# Swapping side chains in a minibinder against a NifU-like protein

The target is a NifU-like protein from Verrucomicrobiota.

Target sequence: MDTEIYQEIIFQHSRRPRNFGCLETATHSASGQNASCGDAIQVQLILEDNIIREITFYSSACAICTASASIMTSEVKGLAKAQALGVVLDFRKMVADGILSEKFPDHLKALRGIHQFPQRVKCATLPWETLAVALHSSPS

Starting binder sequence: SEEEARRRRRRLVEDYRALFEVALAEAKEEGATPEEYRRLFANFKRRVAELDVSPAERRALEALVEEIRRRMERIIRALQ

Backbone model:
Amino acid sequence: MDTEIYQEIIFQHSRRPRNFGCLETATHSASGQNASCGDAIQVQLILEDNIIREITFYSSACAICTASASIMTSEVKGLAKAQALGVVLDFRKMVADGILSEKFPDHLKALRGIHQFPQRVKCATLPWETLAVALHSSPS
Amino acid sequence: SEEEARRRRRRLVEDYRALFEVALAEAKEEGATPEEYRRLFANFKRRVAELDVSPAERRALEALVEEIRRRMERIIRALQ
């Protein structure tokens, strides 16, 4: 894979994040913070029939966190809850340890280089951890 | 305020540094060629040049681009 493609994916998702905003009819929601760098995020979603039908995020965060959230929301939209939690686990392994899932599409793999920067791992995982919390929240 | 502007500027520079460093780290791990390293830098420079930023932010980003240019020259030279 041409590494310029990975770089471009990260630029696009950090500058023009997908699914950015609020979801007024969310069934599940959670907030997350990274105290080390001050990143804050909210994830909202509609879980119907065990499927993530819609998902949004809103953040005050660094570019890595923003790109990660944009990629996360794009990846998990339409997945069953259990499938989405499986992607969370595989993503953790990739950014913490550099371990690739063979099933990962290129836009997830774009963030693999983060494993070489332990101080940045939490920036990348924050959206995915917040998603996991949201999926286990009670509908309000 | 002047302090808020300085904080925003530092954050902007650190964001773009981090974006390049993540891409560079993956390129090294995959054994990028000198030409691939040149394209990586050229794309970064172009994207930074396209930003709509203040004059002070422009100067700070240009300093970052020059720092990265020198680093990439050293990496490419080591491969040749």

All structures and outcomes here are computed predictions, and none has been confirmed by experiment.

## 1. Arg47Phe + Leu51Lys

Problem: Does the Arg47Phe + Leu51Lys mutant lose or gain affinity relative to the starting binder?

Solution: It gains predicted affinity and becomes the working design. On the binder's second helix, Phe47 gives up arginine's salt bridge to target Glu8, still lies against target Phe11, and adds packing and a backbone hydrogen bond with target Arg15. Lys51, in a loop, touches that arginine as leucine does. Pairing two aromatic rings may help, but neither swap is tested alone.

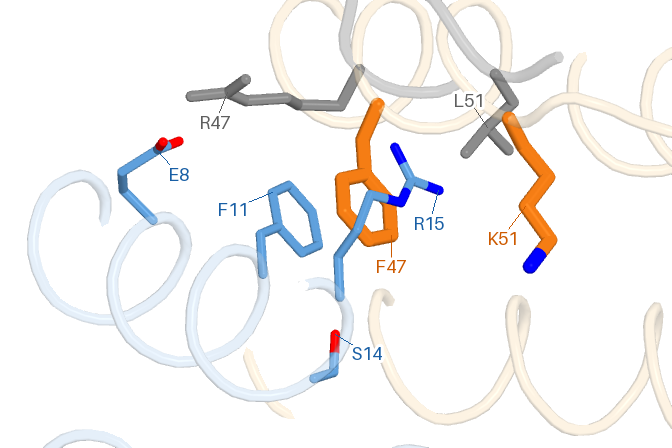
Arg47Phe + Leu51Lys, with old side chains in gray, new ones in orange, and target Glu8, Phe11, Ser14 and Arg15 in blue. These views use one predicted model apiece and draw its polar contacts as dashes; the discussion ignores those that don't recur across predictions.

## 2. Glu29Gly + Phe47His

Problem: Determine whether binding rises after Glu29Gly + Phe47His.

Solution: No, predicted binding falls sharply. Gly29, on the binder's first helix, loses a salt bridge to target Arg112 and hydrogen bonds to target His115 and Gln116. His47 stays on target Phe11 and hydrogen-bonds to target Glu8 and Arg15. Glycine's lost contacts, its tendency to loosen helices, or histidine's more polar ring could be responsible.

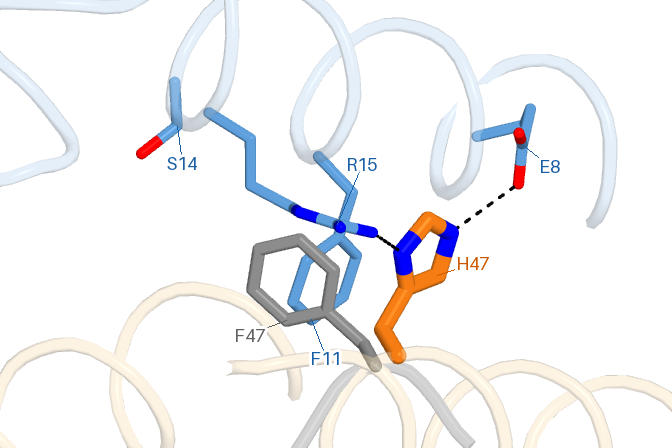
Phe47His beside target Glu8, Phe11, Ser14 and Arg15.

## 3. Asn43His

Problem: In your view, is Asn43His a gain or a loss for binding?

Solution: Seemingly neither; the prediction is a wash, and Asn43 stays. This second-helix position trades a hydrogen bond to target Gln7 for one to target Glu8, plus packing on target Glu8 and Phe11. The exchange appears roughly even.

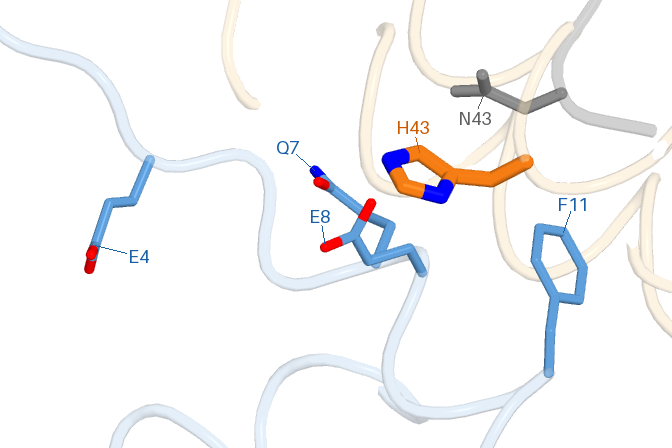
Asn43His among target Glu4, Gln7, Glu8 and Phe11.

## 4. Phe20Pro

Problem: Could you tell me whether Phe20Pro loses or gains affinity relative to the working design?

Solution: It loses a great deal of predicted affinity. Phe20 only grazes target Gln7, and Pro20 makes no lasting contact. Proline lacks a backbone amide hydrogen and probably distorts the first helix, which would explain why binder Leu19 slips off target Phe11 and Ala63.

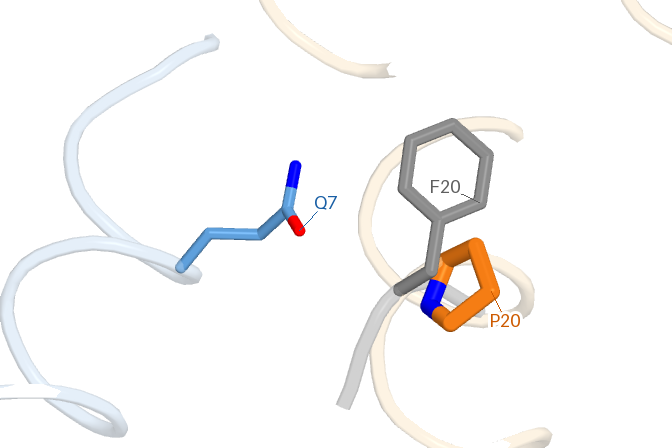
Phe20Pro near target Gln7.

## 5. Glu21Val + Ala27Gln + Glu36Val

Problem: Determine whether binding rises after Glu21Val + Ala27Gln + Glu36Val.

Solution: No, computed binding falls steeply. Binder positions 21 and 27 still touch target Phe117 and Thr3 respectively, while Val36 leaves target Met1 and only brushes target Thr3 and Gln7. These modest changes hardly explain the drop, though valine's poor fit in helices may contribute.

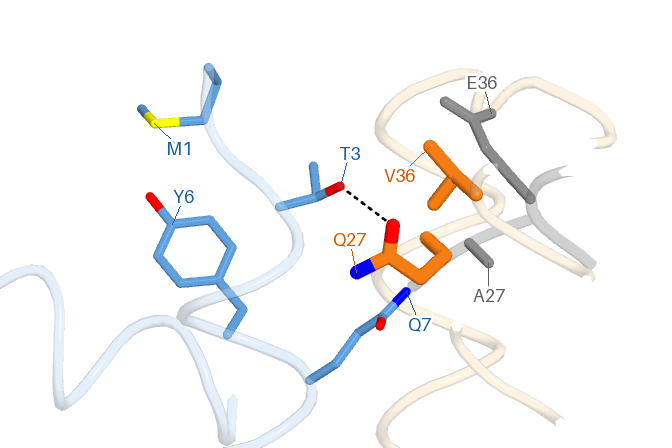
Ala27Gln + Glu36Val with target Met1, Thr3, Tyr6 and Gln7.

## 6. Asp15Ile

Problem: Would you call Asp15Ile a gain or a loss for binding?

Solution: Seemingly a large loss, by prediction. Asp15, on the first helix, rests against target Cys62 and Ala63 and hydrogen-bonds to the latter's backbone. The mutant cannot be placed reliably on the target. Isoleucine's side chain cannot form that bond, suggesting that the aspartate is an anchor.

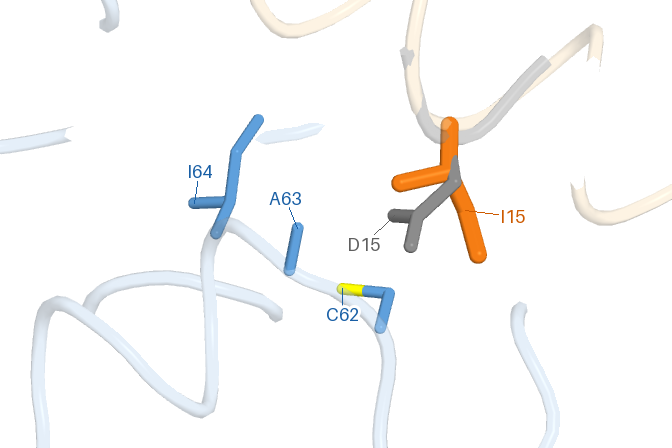
Asp15Ile overlaid on the earlier design's pose, near target Cys62, Ala63 and Ile64.

## 7. Ala23Ser

Problem: Does Ala23Ser lose or gain affinity relative to the working design?

Solution: It gains predicted affinity and is carried forward. Ala23, on the first helix, sits against target Gln7. Serine keeps that contact and adds a hydrogen bond, so a small hydroxyl group plausibly suits the neighboring amide.

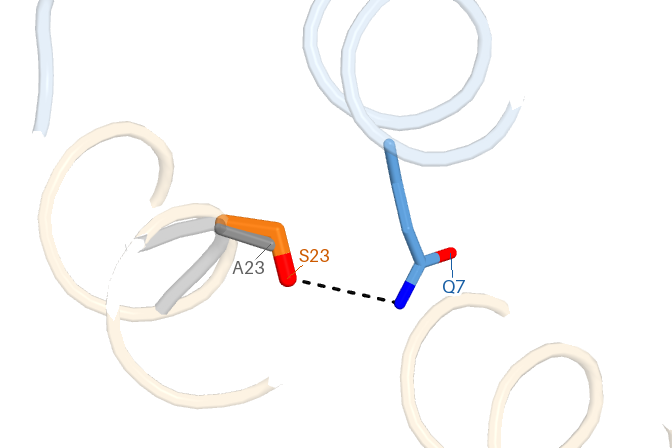
Ala23Ser beside target Gln7.

## 8. Glu21Tyr + Glu50Tyr

Problem: Determine whether binding rises after Glu21Tyr + Glu50Tyr.

Solution: No, modelled binding falls a long way. Tyr21 touches target Phe117 as glutamate does, but Tyr50, on the second helix, replaces a salt bridge to target Arg15 with a glancing contact. Binder Tyr16 and Ser23 also lose hydrogen bonds. Either lost charge or added bulk could be the cause.

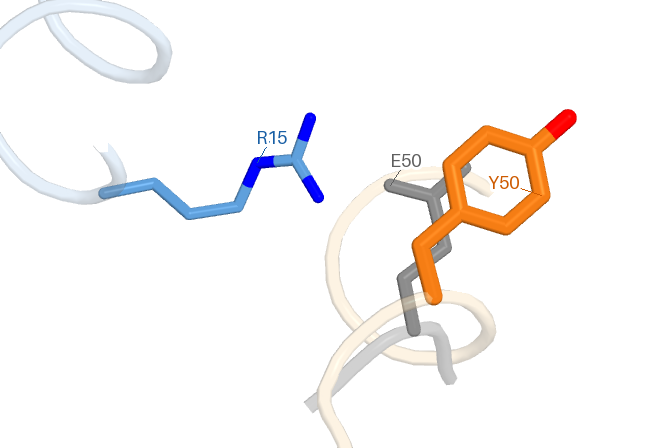
Glu50Tyr beside target Arg15.

## 9. Glu26Ala + Phe47Leu

Problem: Would you kindly judge whether Glu26Ala + Phe47Leu is a gain or a loss?

Solution: Seemingly a loss in predicted binding. Ala26, on the first helix, gives up a salt bridge to target Arg112 and scarcely reaches the target. Leu47 keeps target Phe11 and picks up target Gln7, but lets go of target Arg15. Both side chains shrink, and either may fill its site less well.

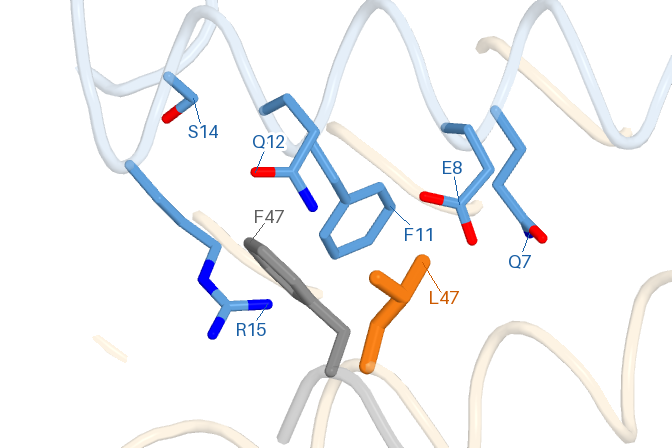
Phe47Leu with target Gln7, Glu8, Phe11 and Arg15.

## 10. Glu21Ala

Problem: Could you tell me whether Glu21Ala loses or gains affinity?

Solution: Neither gain nor loss is predicted, so Glu21 stays. Alanine still touches target Phe117, suggesting that the charge here is dispensable. Binder Ser23 also loses its hydrogen bond to target Gln7 without evident cost, so that bond may not be the whole reason serine helps.

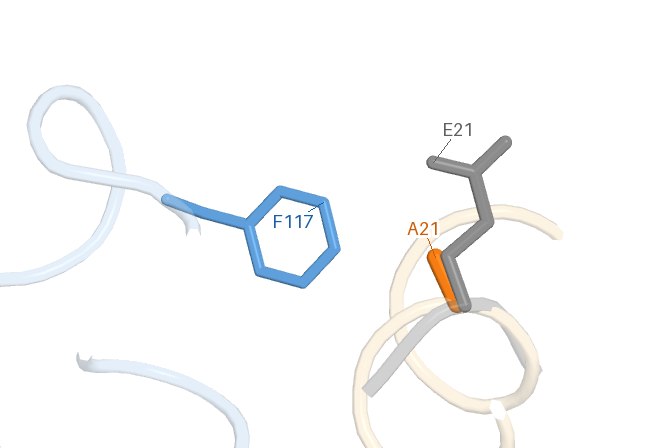
Glu21Ala beside target Phe117.

## 11. Asp15Ser + Arg39Leu + Leu40Asp

Problem: Determine whether binding rises after Asp15Ser + Arg39Leu + Leu40Asp.

Solution: No, predicted binding falls heavily, and no trustworthy arrangement of the complex emerges. The swaps replace the apparent Asp15 anchor and two second-helix residues: Arg39, which forms a salt bridge with target Glu4, and Leu40, which lies against target Gln7. Asp40 also brings negative charge toward an acidic patch. Any of these could do harm.

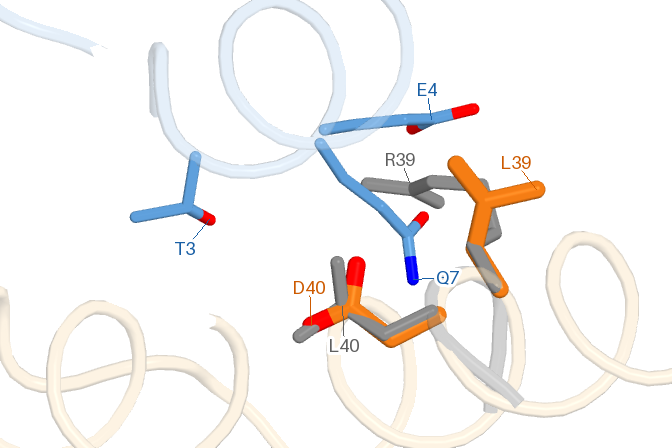
Arg39Leu + Leu40Asp overlaid on the earlier design's pose, near target Thr3, Glu4 and Gln7.

## 12. Leu19Ile + Phe20Ala

Problem: In your view, is Leu19Ile + Phe20Ala a gain or a loss?

Solution: Seemingly a large loss in computed binding. Leu19 spans target Phe11, Ser14 and Ala63, whereas Ile19 touches target Ile10 and Phe11. Ala20 loses a faint contact with target Gln7. Isoleucine's branching near the backbone may fit poorly, or Phe20 may support the binder's own fold.

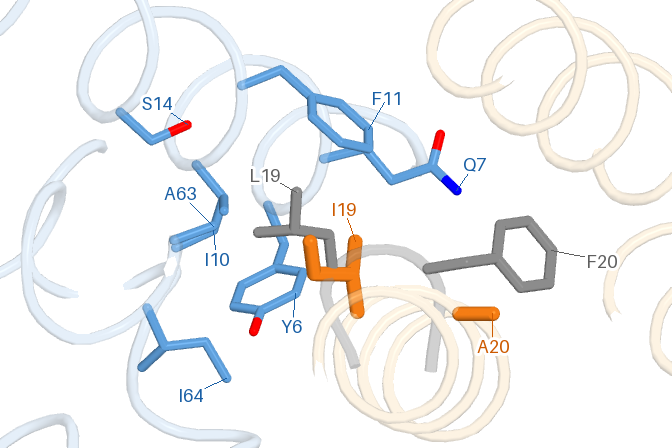
Leu19Ile + Phe20Ala with target Gln7, Ile10, Phe11, Ser14 and Ala63.

## 13. Glu26Asn + Glu36Gln + Phe44Leu

Problem: Does the Glu26Asn + Glu36Gln + Phe44Leu mutant lose or gain affinity?

Solution: It gains predicted affinity, and all three swaps enter the working design. Asn26 exchanges contacts with target Thr3 and Arg112, including the salt bridge, for hydrogen bonds to the backbone of target Ala110 and Gly113. Gln36 leaves target Met1, and Leu44 keeps phenylalanine's contact with target Phe11. Unlike glutamate, asparagine can donate hydrogen bonds to backbone carbonyls, a plausible benefit that this mutant does not isolate.

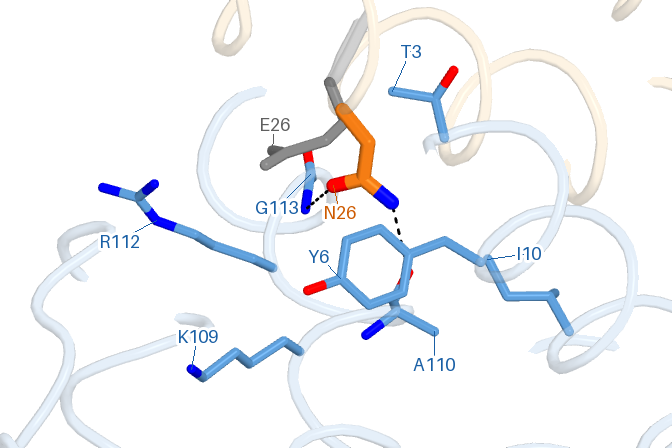
Glu26Asn with target Thr3, Ala110, Arg112 and Gly113.

## 14. Glu30Lys + Asn43His + Arg46Ala

Problem: Determine whether binding rises after Glu30Lys + Asn43His + Arg46Ala.

Solution: No, it is predicted to fall sharply. Lys30, on the first helix, keeps target Thr3 and adds target Tyr6. On the second, His43 trades hydrogen bonds to target Glu4 and Gln7 for packing, and Ala46 loses a salt bridge to target Glu8. Asn43His alone is neutral in an earlier design, which points tentatively to the other swaps or the combination.

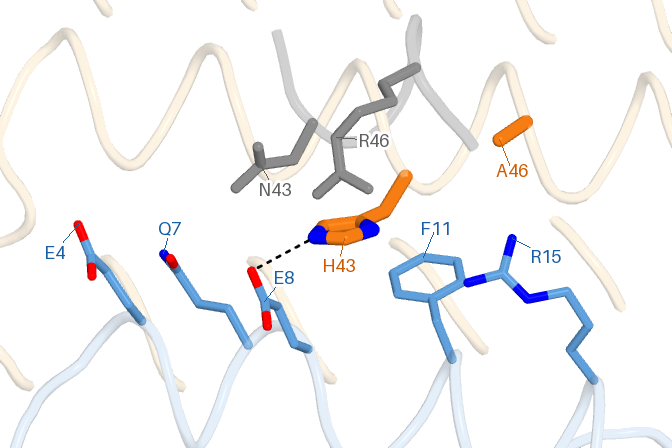
Asn43His + Arg46Ala with target Glu4, Gln7, Glu8, Phe11 and Arg15.

## 15. Glu29Arg

Problem: Would you call Glu29Arg a gain or a loss for binding?

Solution: Seemingly a wash in the prediction, so Glu29 stays. The salt bridge to target Arg112 gives way to two neighboring positive charges, yet Arg29 packs against that residue and keeps a hydrogen bond to target His115. Reach and hydrogen bonding may matter more here than charge.

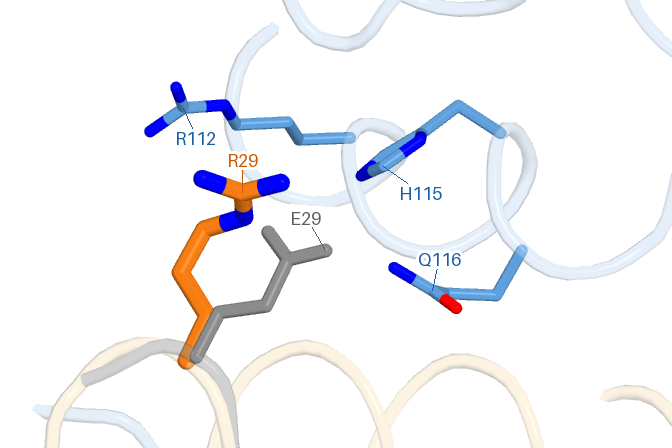
Glu29Arg beside target Arg112, His115 and Gln116.

## 16. Phe20Leu + Arg39Gln + Asn43Leu

Problem: Could you tell me whether Phe20Leu + Arg39Gln + Asn43Leu loses or gains affinity?

Solution: It loses predicted affinity. Gln39 drops the salt bridge to target Glu4, and Leu43 replaces hydrogen bonds to target Glu4 and Gln7 with packing on target Gln7, Glu8 and Phe11. Leu20, like phenylalanine, hardly meets the target. The polar patch may miss its partners, though the swaps cannot be separated.

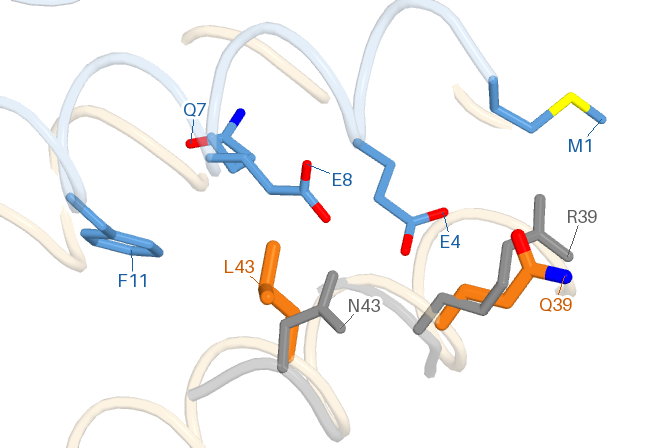
Arg39Gln + Asn43Leu with target Glu4, Gln7, Glu8 and Phe11.

## 17. Leu19Met + Phe47Tyr + Glu50Gly

Problem: Determine whether binding rises after Leu19Met + Phe47Tyr + Glu50Gly.

Solution: No, predicted binding stays flat, and the working design stands. Met19 retains target Ile10, Phe11 and Ala63 but not Ser14. Tyr47 keeps the ring's packing and adds a hydrogen bond to target Glu8, while Gly50 loses the salt bridge to target Arg15. The swaps may each be harmless, or their effects may cancel.

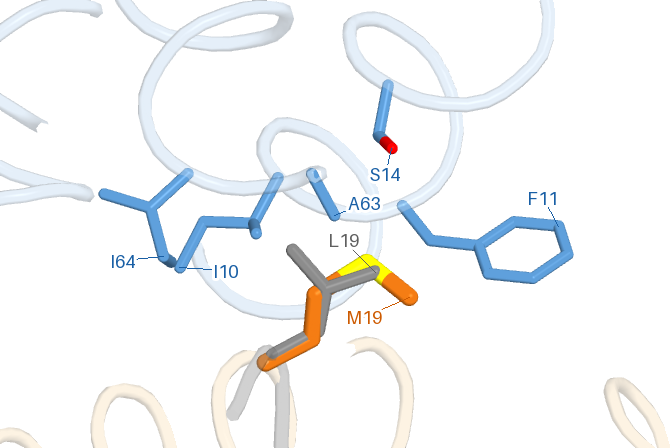
Leu19Met among target Ile10, Phe11, Ser14, Ala63 and Ile64.

## What this target wants from a binder

The best design is mutant 13, predicted to bind far better than the start. It carries Ala23Ser + Glu26Asn + Glu36Gln + Phe44Leu + Arg47Phe + Leu51Lys.

Final sequence: SEEEARRRRRRLVEDYRALFEVSLANAKEEGATPEQYRRLFANLKRFVAEKDVSPAERRALEALVEEIRRRMERIIRALQ

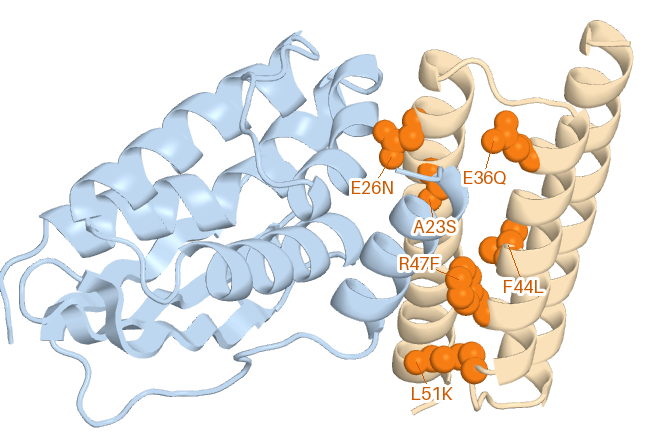
The whole final complex, with the target pale blue, the binder pale orange, and side chains that differ from the start as orange spheres.

On the binder's first helix, the predictions favor aspartate at 15 against the backbone of target Ala63 and serine at 23 beside target Gln7, both supported by single swaps. Combined swaps suggest leucine or methionine at 19 for target Ile10, Phe11 and Ala63, and asparagine at 26 for the backbone of target Ala110 and Gly113. Position 29 accepts a long polar side chain of either charge, and 21 tolerates alanine.

On the second helix, the predictions favor covering target Phe11 with leucine at 44 and phenylalanine or tyrosine at 47. They also favor polar partners for target Glu4, Gln7 and Glu8, supplied by binder Arg39, Asn43 and Arg46, though this evidence comes mostly from combined swaps.

The clearest things to avoid are isoleucine at 15 and proline at 20. Less certainly, the predictions disfavor stripping the side chains at 26 or 29, adding valines to the helices, and removing positive charge opposite the target's acidic patch.